# Reading a Minibinder's Interface, Mutation by Mutation

The target is a bacterial tetratricopeptide repeat protein.

Target sequence: MTTFETLAERYERGVTFFEARDYITAAELLGTVSAEEPGNLAVRMLLARAYYHSAQLGRAEQELRKAVEQDPSDAYAHLLLGRTLQRQSRHGEGQGHLRLAAALSGEAAYAAFAP

Starting binder sequence: MKKIKLSSEIARAAVKVLAARNEKEFKKELKKFLDKAASSLSAEELALFLKAFDIEDEKEKEEIAKKALKNN

Co-folded model of the target and the binder:
């Protein structure tokens, strides 16, 4: 007997692992979901967060750049992209995105969050 | 601090300025951003974006703002 997992069930498993802070497993599951639904920004953002928290910074950056292409006015996507770049020691480029996140949100805390 | 609401078009142009890989590309994308944003942004809002683009020289910022407003 074979068991078939739907895309929605796989997404739910990815969320479950993310909430349990198993970010590596979450990224593996969410990565397959995002590959099948590349236009789903919510999945892409959760995948990027899983990569970020599991220190897969290059992969987080790739997903976040795709996310800002899909919605360039999303302040949180710029915030996380800026932080991802800073963790890669690309402080000048990271600061640009952090300042853009602050400009988009009206929240000075976004810029301060990036010391 | 006032919340800034932007069209997707202006935000996309800002992203392209940040992504510029050399001075020629930076100047081209900056001009495109200014052409789109000048009629939609206050001087204060424009200054925040110029700061994000690492343009902090006050004389340079004033010249950019003057040119952008004149060309609209």
């Amino acid at each position: 007997m074979t068991t078939f997992e739907t895309l929605a069930e796989r997404y739910e498993r990815g969320v479950t692992f993310f909430e349990a802070r198993d970010y590596i497993t979450a990224a593996e599951l969410l990565g397959t979901v995002s590959a099948e639904e590349p236009g789903n920004l919510a999945v892409r953002m959760l995948l990027a967060r899983a990569y970020y928290h599991s220190a897969q910074l290059g992969r987080a950056e790739q997903e976040l750049r795709k996310a800002v292409e899909q919605d360039p006015s999303d302040a949180y996507a710029h915030l996380l992209l800026g932080r991802t770049l800073q963790r890669q020691s690309r402080h000048g480029e990271g600061q640009g995105h952090l300042r853009l996140a602050a400009a988009l949100s009206g929240e000075a805390a976004y810029a301060a969050f990036a010391p | 601090m006032k919340k800034i609401k932007l069209s997707s078009e202006i935000a996309r142009a800002a992203v392209k300025v940040l992504a510029a890989r050399n001075e020629k590309e930076f100047k081209k994308e900056l001009k495109k951003f200014l052409d789109k944003a000048a009629s939609s942004l206050s001087a204060e809002e424009l200054a925040l974006f110029l700061k994000a683009f690492d343009i902090e020289d006050e004389k340079e910022k004033e010249e950019i703002a003057k040119k952008a407003l004149k060309n609209n």

Every structure and binding outcome here is a computational prediction, and none comes from an experiment.

## Trial 1

Q: What does A52D+E56W do to the starting binder, our first parent sequence?

A: The variant underperforms in silico and is dropped. Binder A52 rests against target R99, while binder E56 forms a salt bridge with it. After the swap, no reliable complex is predicted. Tryptophan cannot keep that charge pairing, and aspartate may fit poorly in alanine's place, so either could be responsible.

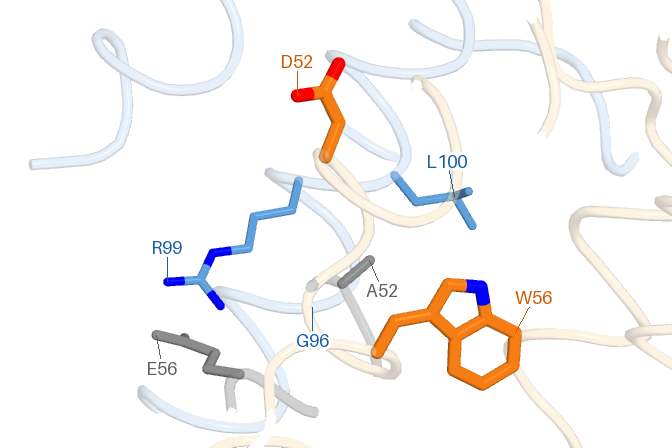
A52D+E56W overlaid on the parent's pose near target G96, R99 and L100, with old side chains gray, new ones orange and target residues blue. Only one of the repeated predictions is pictured each time, with dashes for its possible hydrogen bonds; the description keeps to bonds found in a majority of the models.

## Trial 2

Q: How does I4Q+S8K fare?

A: It is far superior by the score and becomes the parent sequence. Binder S8 only grazes target P72, whereas K8 brushes D71, P72 and S73, perhaps benefiting from D71's negative charge. In the binder's opening loop, Q4 gives up isoleucine's contact with target A103. Target L104 also changes binder partners, from L6 to F49. These modest shifts do not readily explain so large a gain.

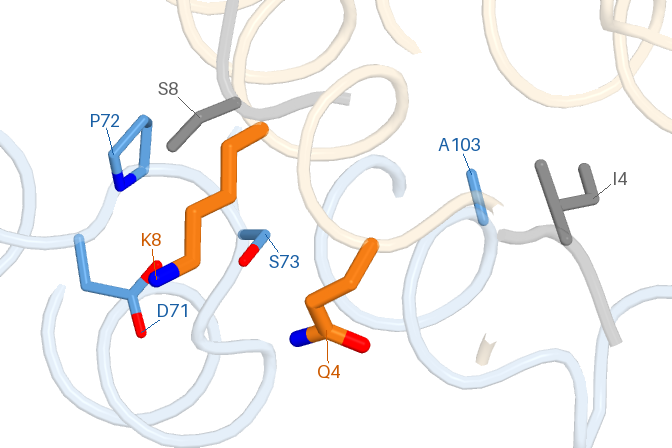
I4Q+S8K with target D71, P72, S73 and A103.

## Trial 3

Q: What comes of S7A+F49I?

A: A much weaker binder is expected, so the parent sequence stays. Binder S7 only skims target S73, but F49, in the binder's third helix, lies across target L100, A103 and L104. The variant cannot be placed with confidence. Isoleucine is hydrophobic too, but it branches near the backbone and may be the wrong shape for this patch. S7A could also contribute.

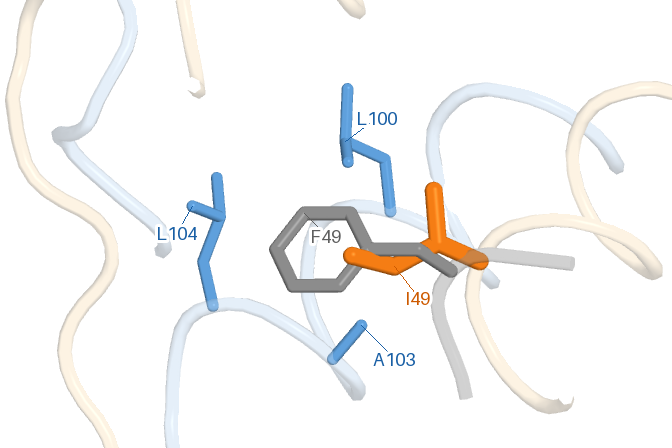
F49I beside target L100, A103 and L104.

## Trial 4

Q: How does K8T+F49H compare with the parent sequence?

A: It underperforms badly in silico and is set aside. No convincing binding arrangement emerges. Histidine keeps a ring at binder position 49, but a polar one, probably a poor partner for the target's leucines. Threonine also removes the positive charge near target D71, and the two effects cannot be separated.

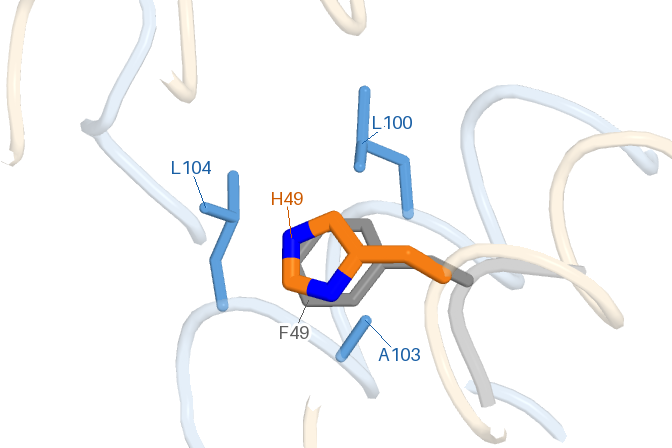
F49H with target L100, A103 and L104.

## Trial 5

Q: What is the effect of R12L+L18S?

A: By the score, the pair is far inferior and is not kept. In the binder's first helix, R12 hydrogen-bonds to the backbone of target E69 and leans on P72, while binder L18 covers target G96, H97 and L100. The variant has no dependable docked position. Small, polar serine plausibly leaves L18's patch uncovered, though the arginine is lost as well.

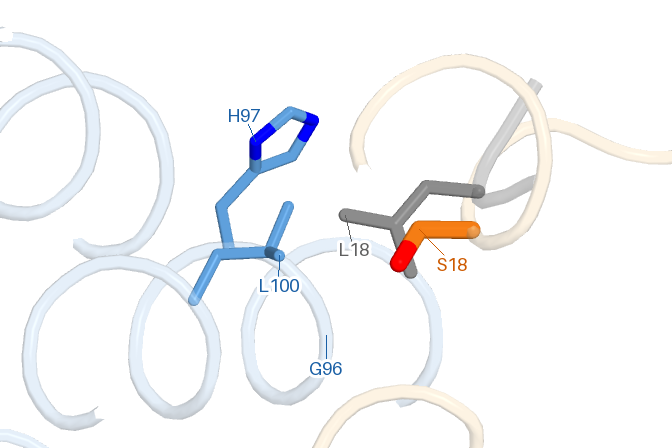
L18S next to target G96, H97 and L100.

## Trial 6

Q: Where does A11I+A52D land?

A: It is expected to be a far weaker binder and is discarded. Binder A11 sits against target P72 and S73, and binder A52 against target R99 and L100. With both enlarged, the predicted fit becomes unreliable. An alanine in contact often marks a close approach between two proteins, so crowding at either site is plausible.

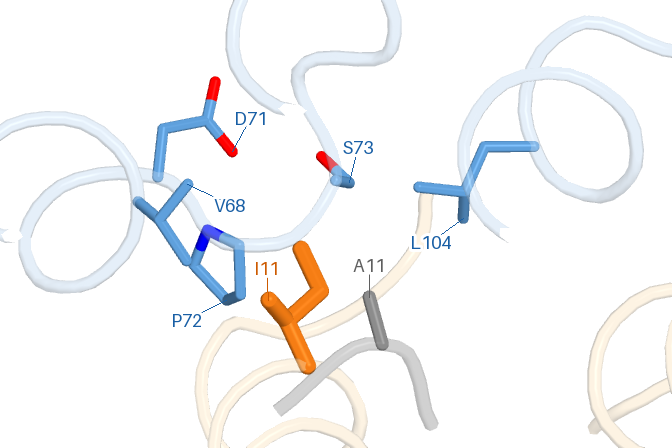
A11I overlaid on the parent's pose, among target V68, D71, P72, S73 and L104.

## Trial 7

Q: What does A52Q do alone?

A: It underperforms by a wide margin in silico, leaving the parent sequence unchanged. Replacing the binder's methyl group against target R99 and L100 is enough to lose a credible complex. Glutamine is uncharged, so size or polarity is the likely problem, which also fits both variants containing A52D.

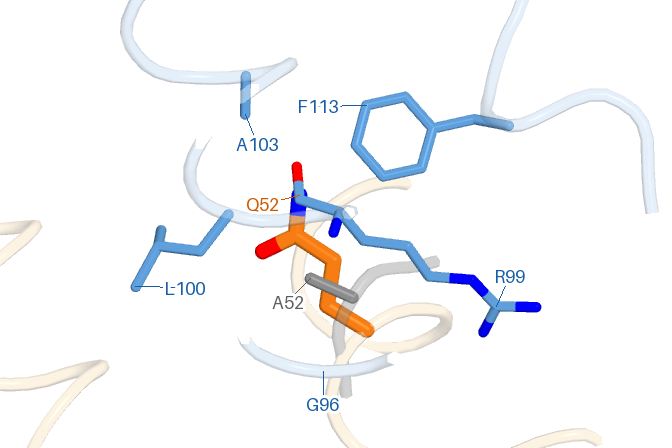
A52Q among target G96, R99, L100, A103 and F113.

## Trial 8

Q: How does the binder respond to R12N+A14F?

A: The result is far inferior by the score, and neither mutation is kept. In the parent, binder R12 reaches target E69 and P72, and binder A14 touches target L100. The variant finds no trustworthy placement. A phenyl ring may be too bulky at position 14, but the shorter side chain at 12 clouds that reading.

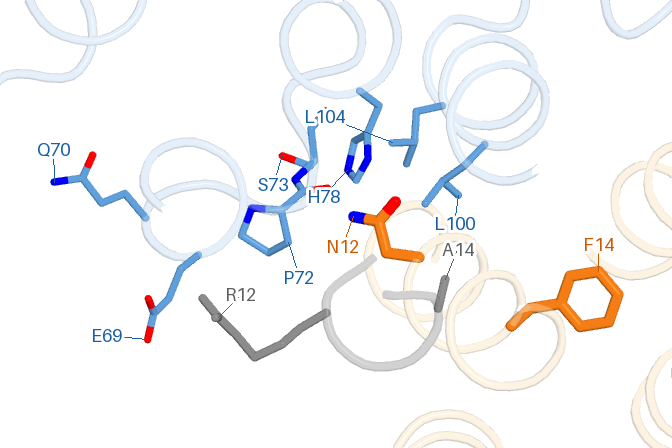
R12N+A14F overlaid on the parent's pose, near target E69, P72, H78, L100 and L104.

## Trial 9

Q: What happens with K51Y?

A: It outperforms the parent sequence in silico and takes its place. Binder K51, in the third helix, touches target R99 and makes a backbone hydrogen bond to it, but also brings two positive charges close together. Y51 keeps both contacts and adds another hydrogen bond to that arginine. Relief of the repulsion and the added bond probably both help.

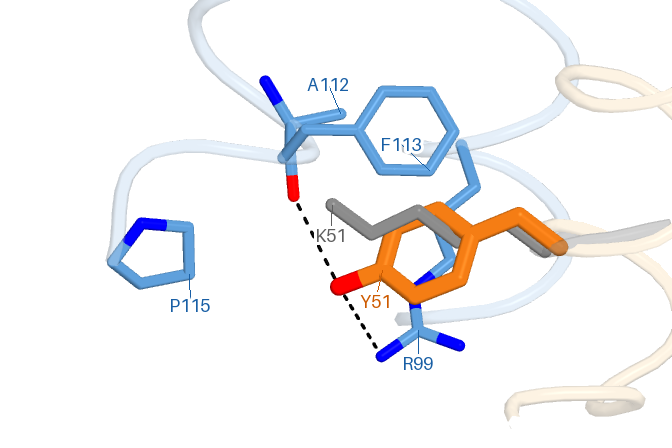
K51Y with target R99, A112, F113 and P115.

## Trial 10

Q: How does A11K perform?

A: It is expected to be a much weaker binder and goes no further. Binder A11 tucks against the target loop at P72 and S73, and with lysine there the predicted docking is uncertain. This single mutation suggests there is little room, consistent with the variant containing A11I.

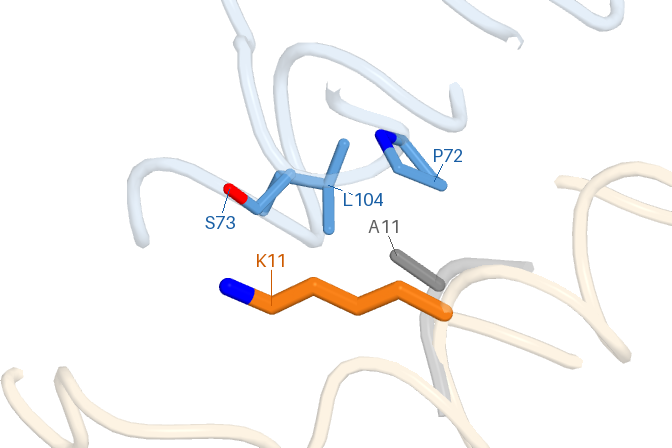
A11K beside target P72, S73 and L104.

## Trial 11

Q: What follows from L18V+E58R?

A: The variant is far inferior by the score, so the parent sequence stands. Binder V18 still meets target H97 and L100 but no longer reaches G96. Binder A14 loses target L100 and binder E56 loses its salt bridge to target R99, though binder L48 picks up target A108. Position 58, in the binder's fourth helix, has no stable contact before or after. The shorter valine may shift how the binder sits, but the charge reversal could also act indirectly.

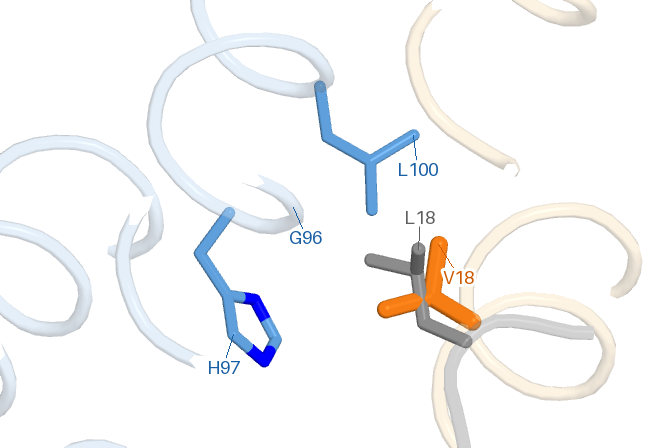
L18V with target G96, H97 and L100.

## Trial 12

Q: What about L18Y+E56Y?

A: This pair underperforms severely in silico and is dropped. No well-defined complex is predicted. Tyrosine may be too large for leucine's place against target G96, H97 and L100, and at binder position 56 it cannot form the salt bridge with target R99.

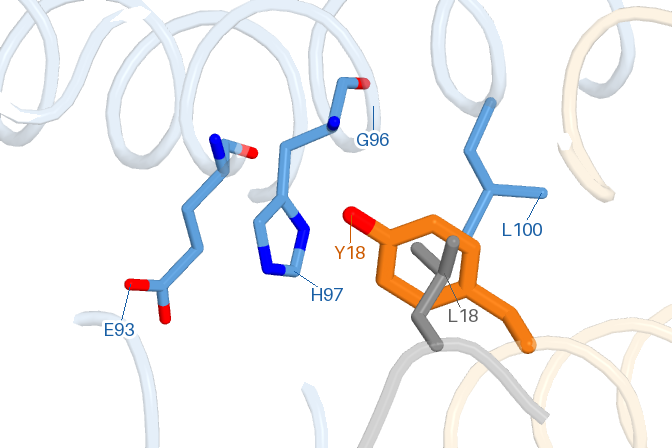
L18Y near target E93, G96, H97 and L100.

## Trial 13

Q: How does V15K measure up?

A: A far weaker binder is expected, and valine stays. V15, in the binder's first helix, makes a hydrophobic contact with target V68, while the lysine variant lacks a reliable bound position. A long, charged side chain probably suits this nonpolar contact poorly.

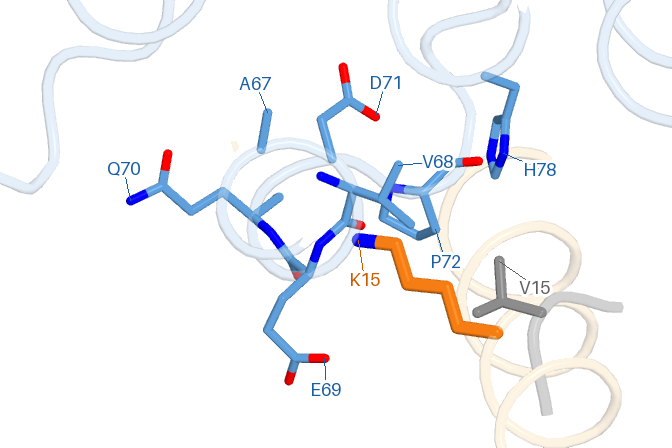
V15K overlaid on the parent's pose, near target V68, E69, P72 and H78.

## Trial 14

Q: What is the result of Q4I+L48T?

A: It greatly outperforms the parent sequence in silico and replaces it. Binder Q4 has no lasting contact, whereas the restored isoleucine rests on target A103 and forms a backbone-to-backbone hydrogen bond with it. Binder M1 now lies against target A102, G106 and A108. In the binder's third helix, T48 touches target A103 as leucine did. Anchoring the opening loop is a plausible explanation, but neither mutation is tested alone.

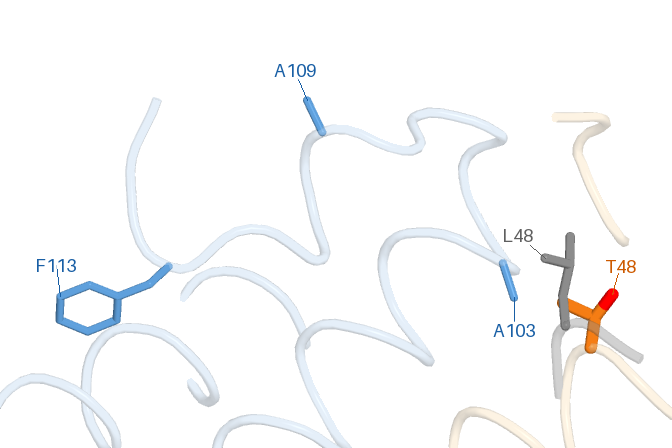
L48T with target A103, A109 and F113.

## Trial 15

Q: What does M1Q+R12A do?

A: The variant is about level by the score, and the parent sequence is retained. Binder Q1 keeps methionine's contacts with target A102, G106 and A108. Binder A12 still touches target P72 but loses the hydrogen bond to E69. That bond appears dispensable here, which casts more suspicion on L18S and A14F in trials 5 and 8.

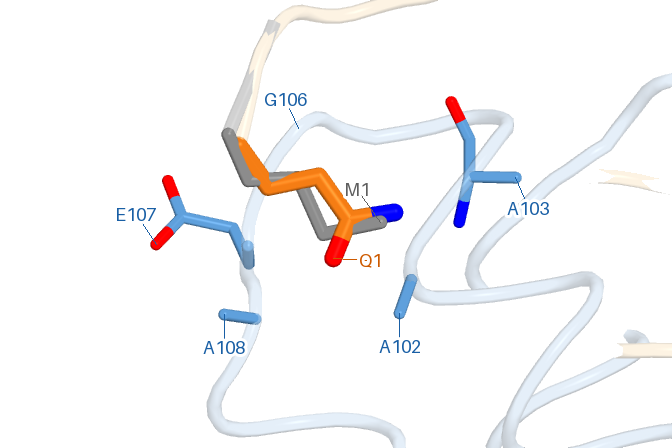
M1Q beside target A102, G106 and A108.

## Trial 16

Q: How does I10T+I64L turn out?

A: Predicted binding is essentially unchanged, and the mutations are not carried forward. Binder positions 10 and 64, in the first and fourth helices, make no persistent target contact in either version, which probably explains their tolerance.

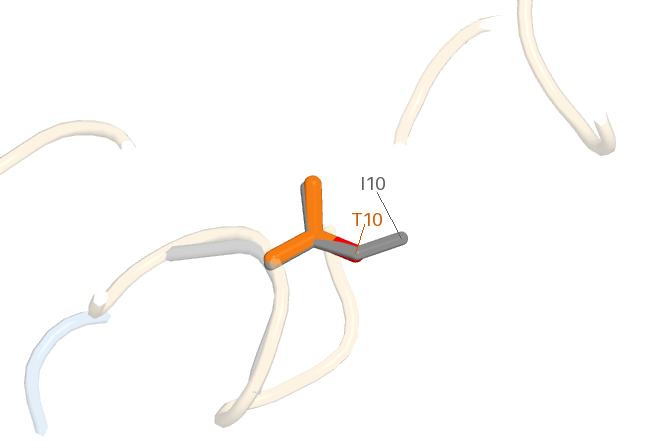
I10T, with no target residue close enough to be drawn.

## Trial 17

Q: Where does K2A+F49L rank?

A: It performs about the same in silico, so the parent sequence stays. Binder position 2 just brushes target A103 and G106 either way. Binder L49 only grazes target L100 and A103, without phenylalanine's contact to L104, and binder T48 loses target A103. The thinner contacts do not explain the even result, but an aromatic ring seems unnecessary in this parent.

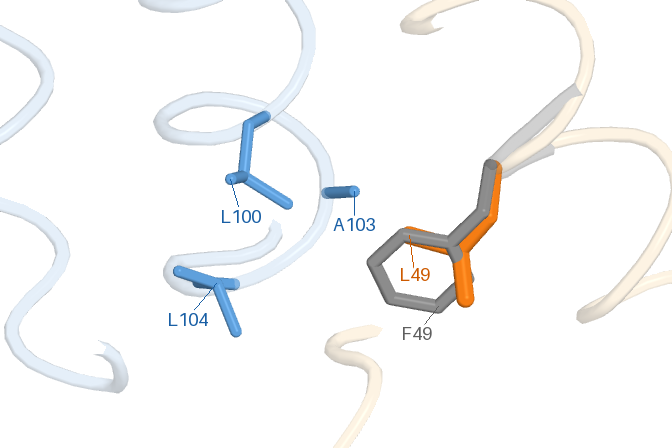
F49L with target L100, A103 and L104.

## What this target wants from a binder

The best design is the variant from trial 14, which is expected to be a far stronger binder than the start and has a confidently predicted interface. It differs from the start by S8K+L48T+K51Y.

Final sequence: MKKIKLSKEIARAAVKVLAARNEKEFKKELKKFLDKAASSLSAEELATFLYAFDIEDEKEKEEIAKKALKNN

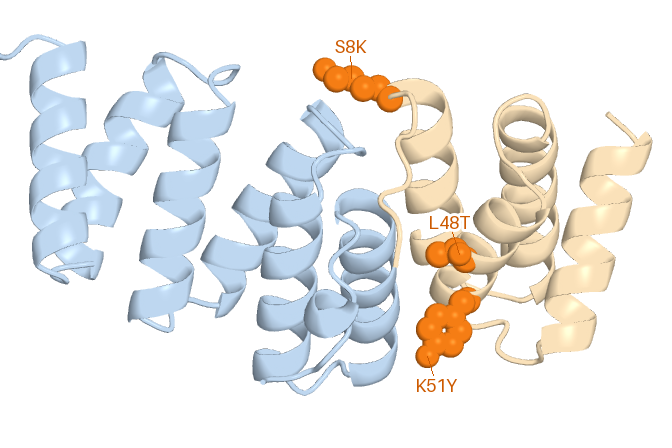
The final complex, with the target pale blue, the binder pale orange and the side chains that differ from the start as orange spheres.

The predictions favor small side chains at the apparent tight spots: binder A11 against target P72 and S73, and binder A52 against target R99 and L100. They also favor hydrophobic residues of the right shape: binder V15 on target V68, binder L18 on target G96 and H97, and phenylalanine or leucine at binder position 49, facing target L100 and A103.

Around target R99, the preferred partners are a hydrogen-bonding tyrosine at binder position 51 and the salt-bridging binder residues D54 and E56. The best design also places binder I4 and T48 on target A103, and binder K8 by target D71 and P72, though their separate contributions are unresolved.

The clearest things to avoid in these predictions are long or polar side chains at binder positions 11, 15 and 52, and a positive charge beside target R99. Replacing binder L18 or E56, enlarging A14, or putting isoleucine or histidine at position 49 also looks unfavorable, although that evidence comes only from paired mutations.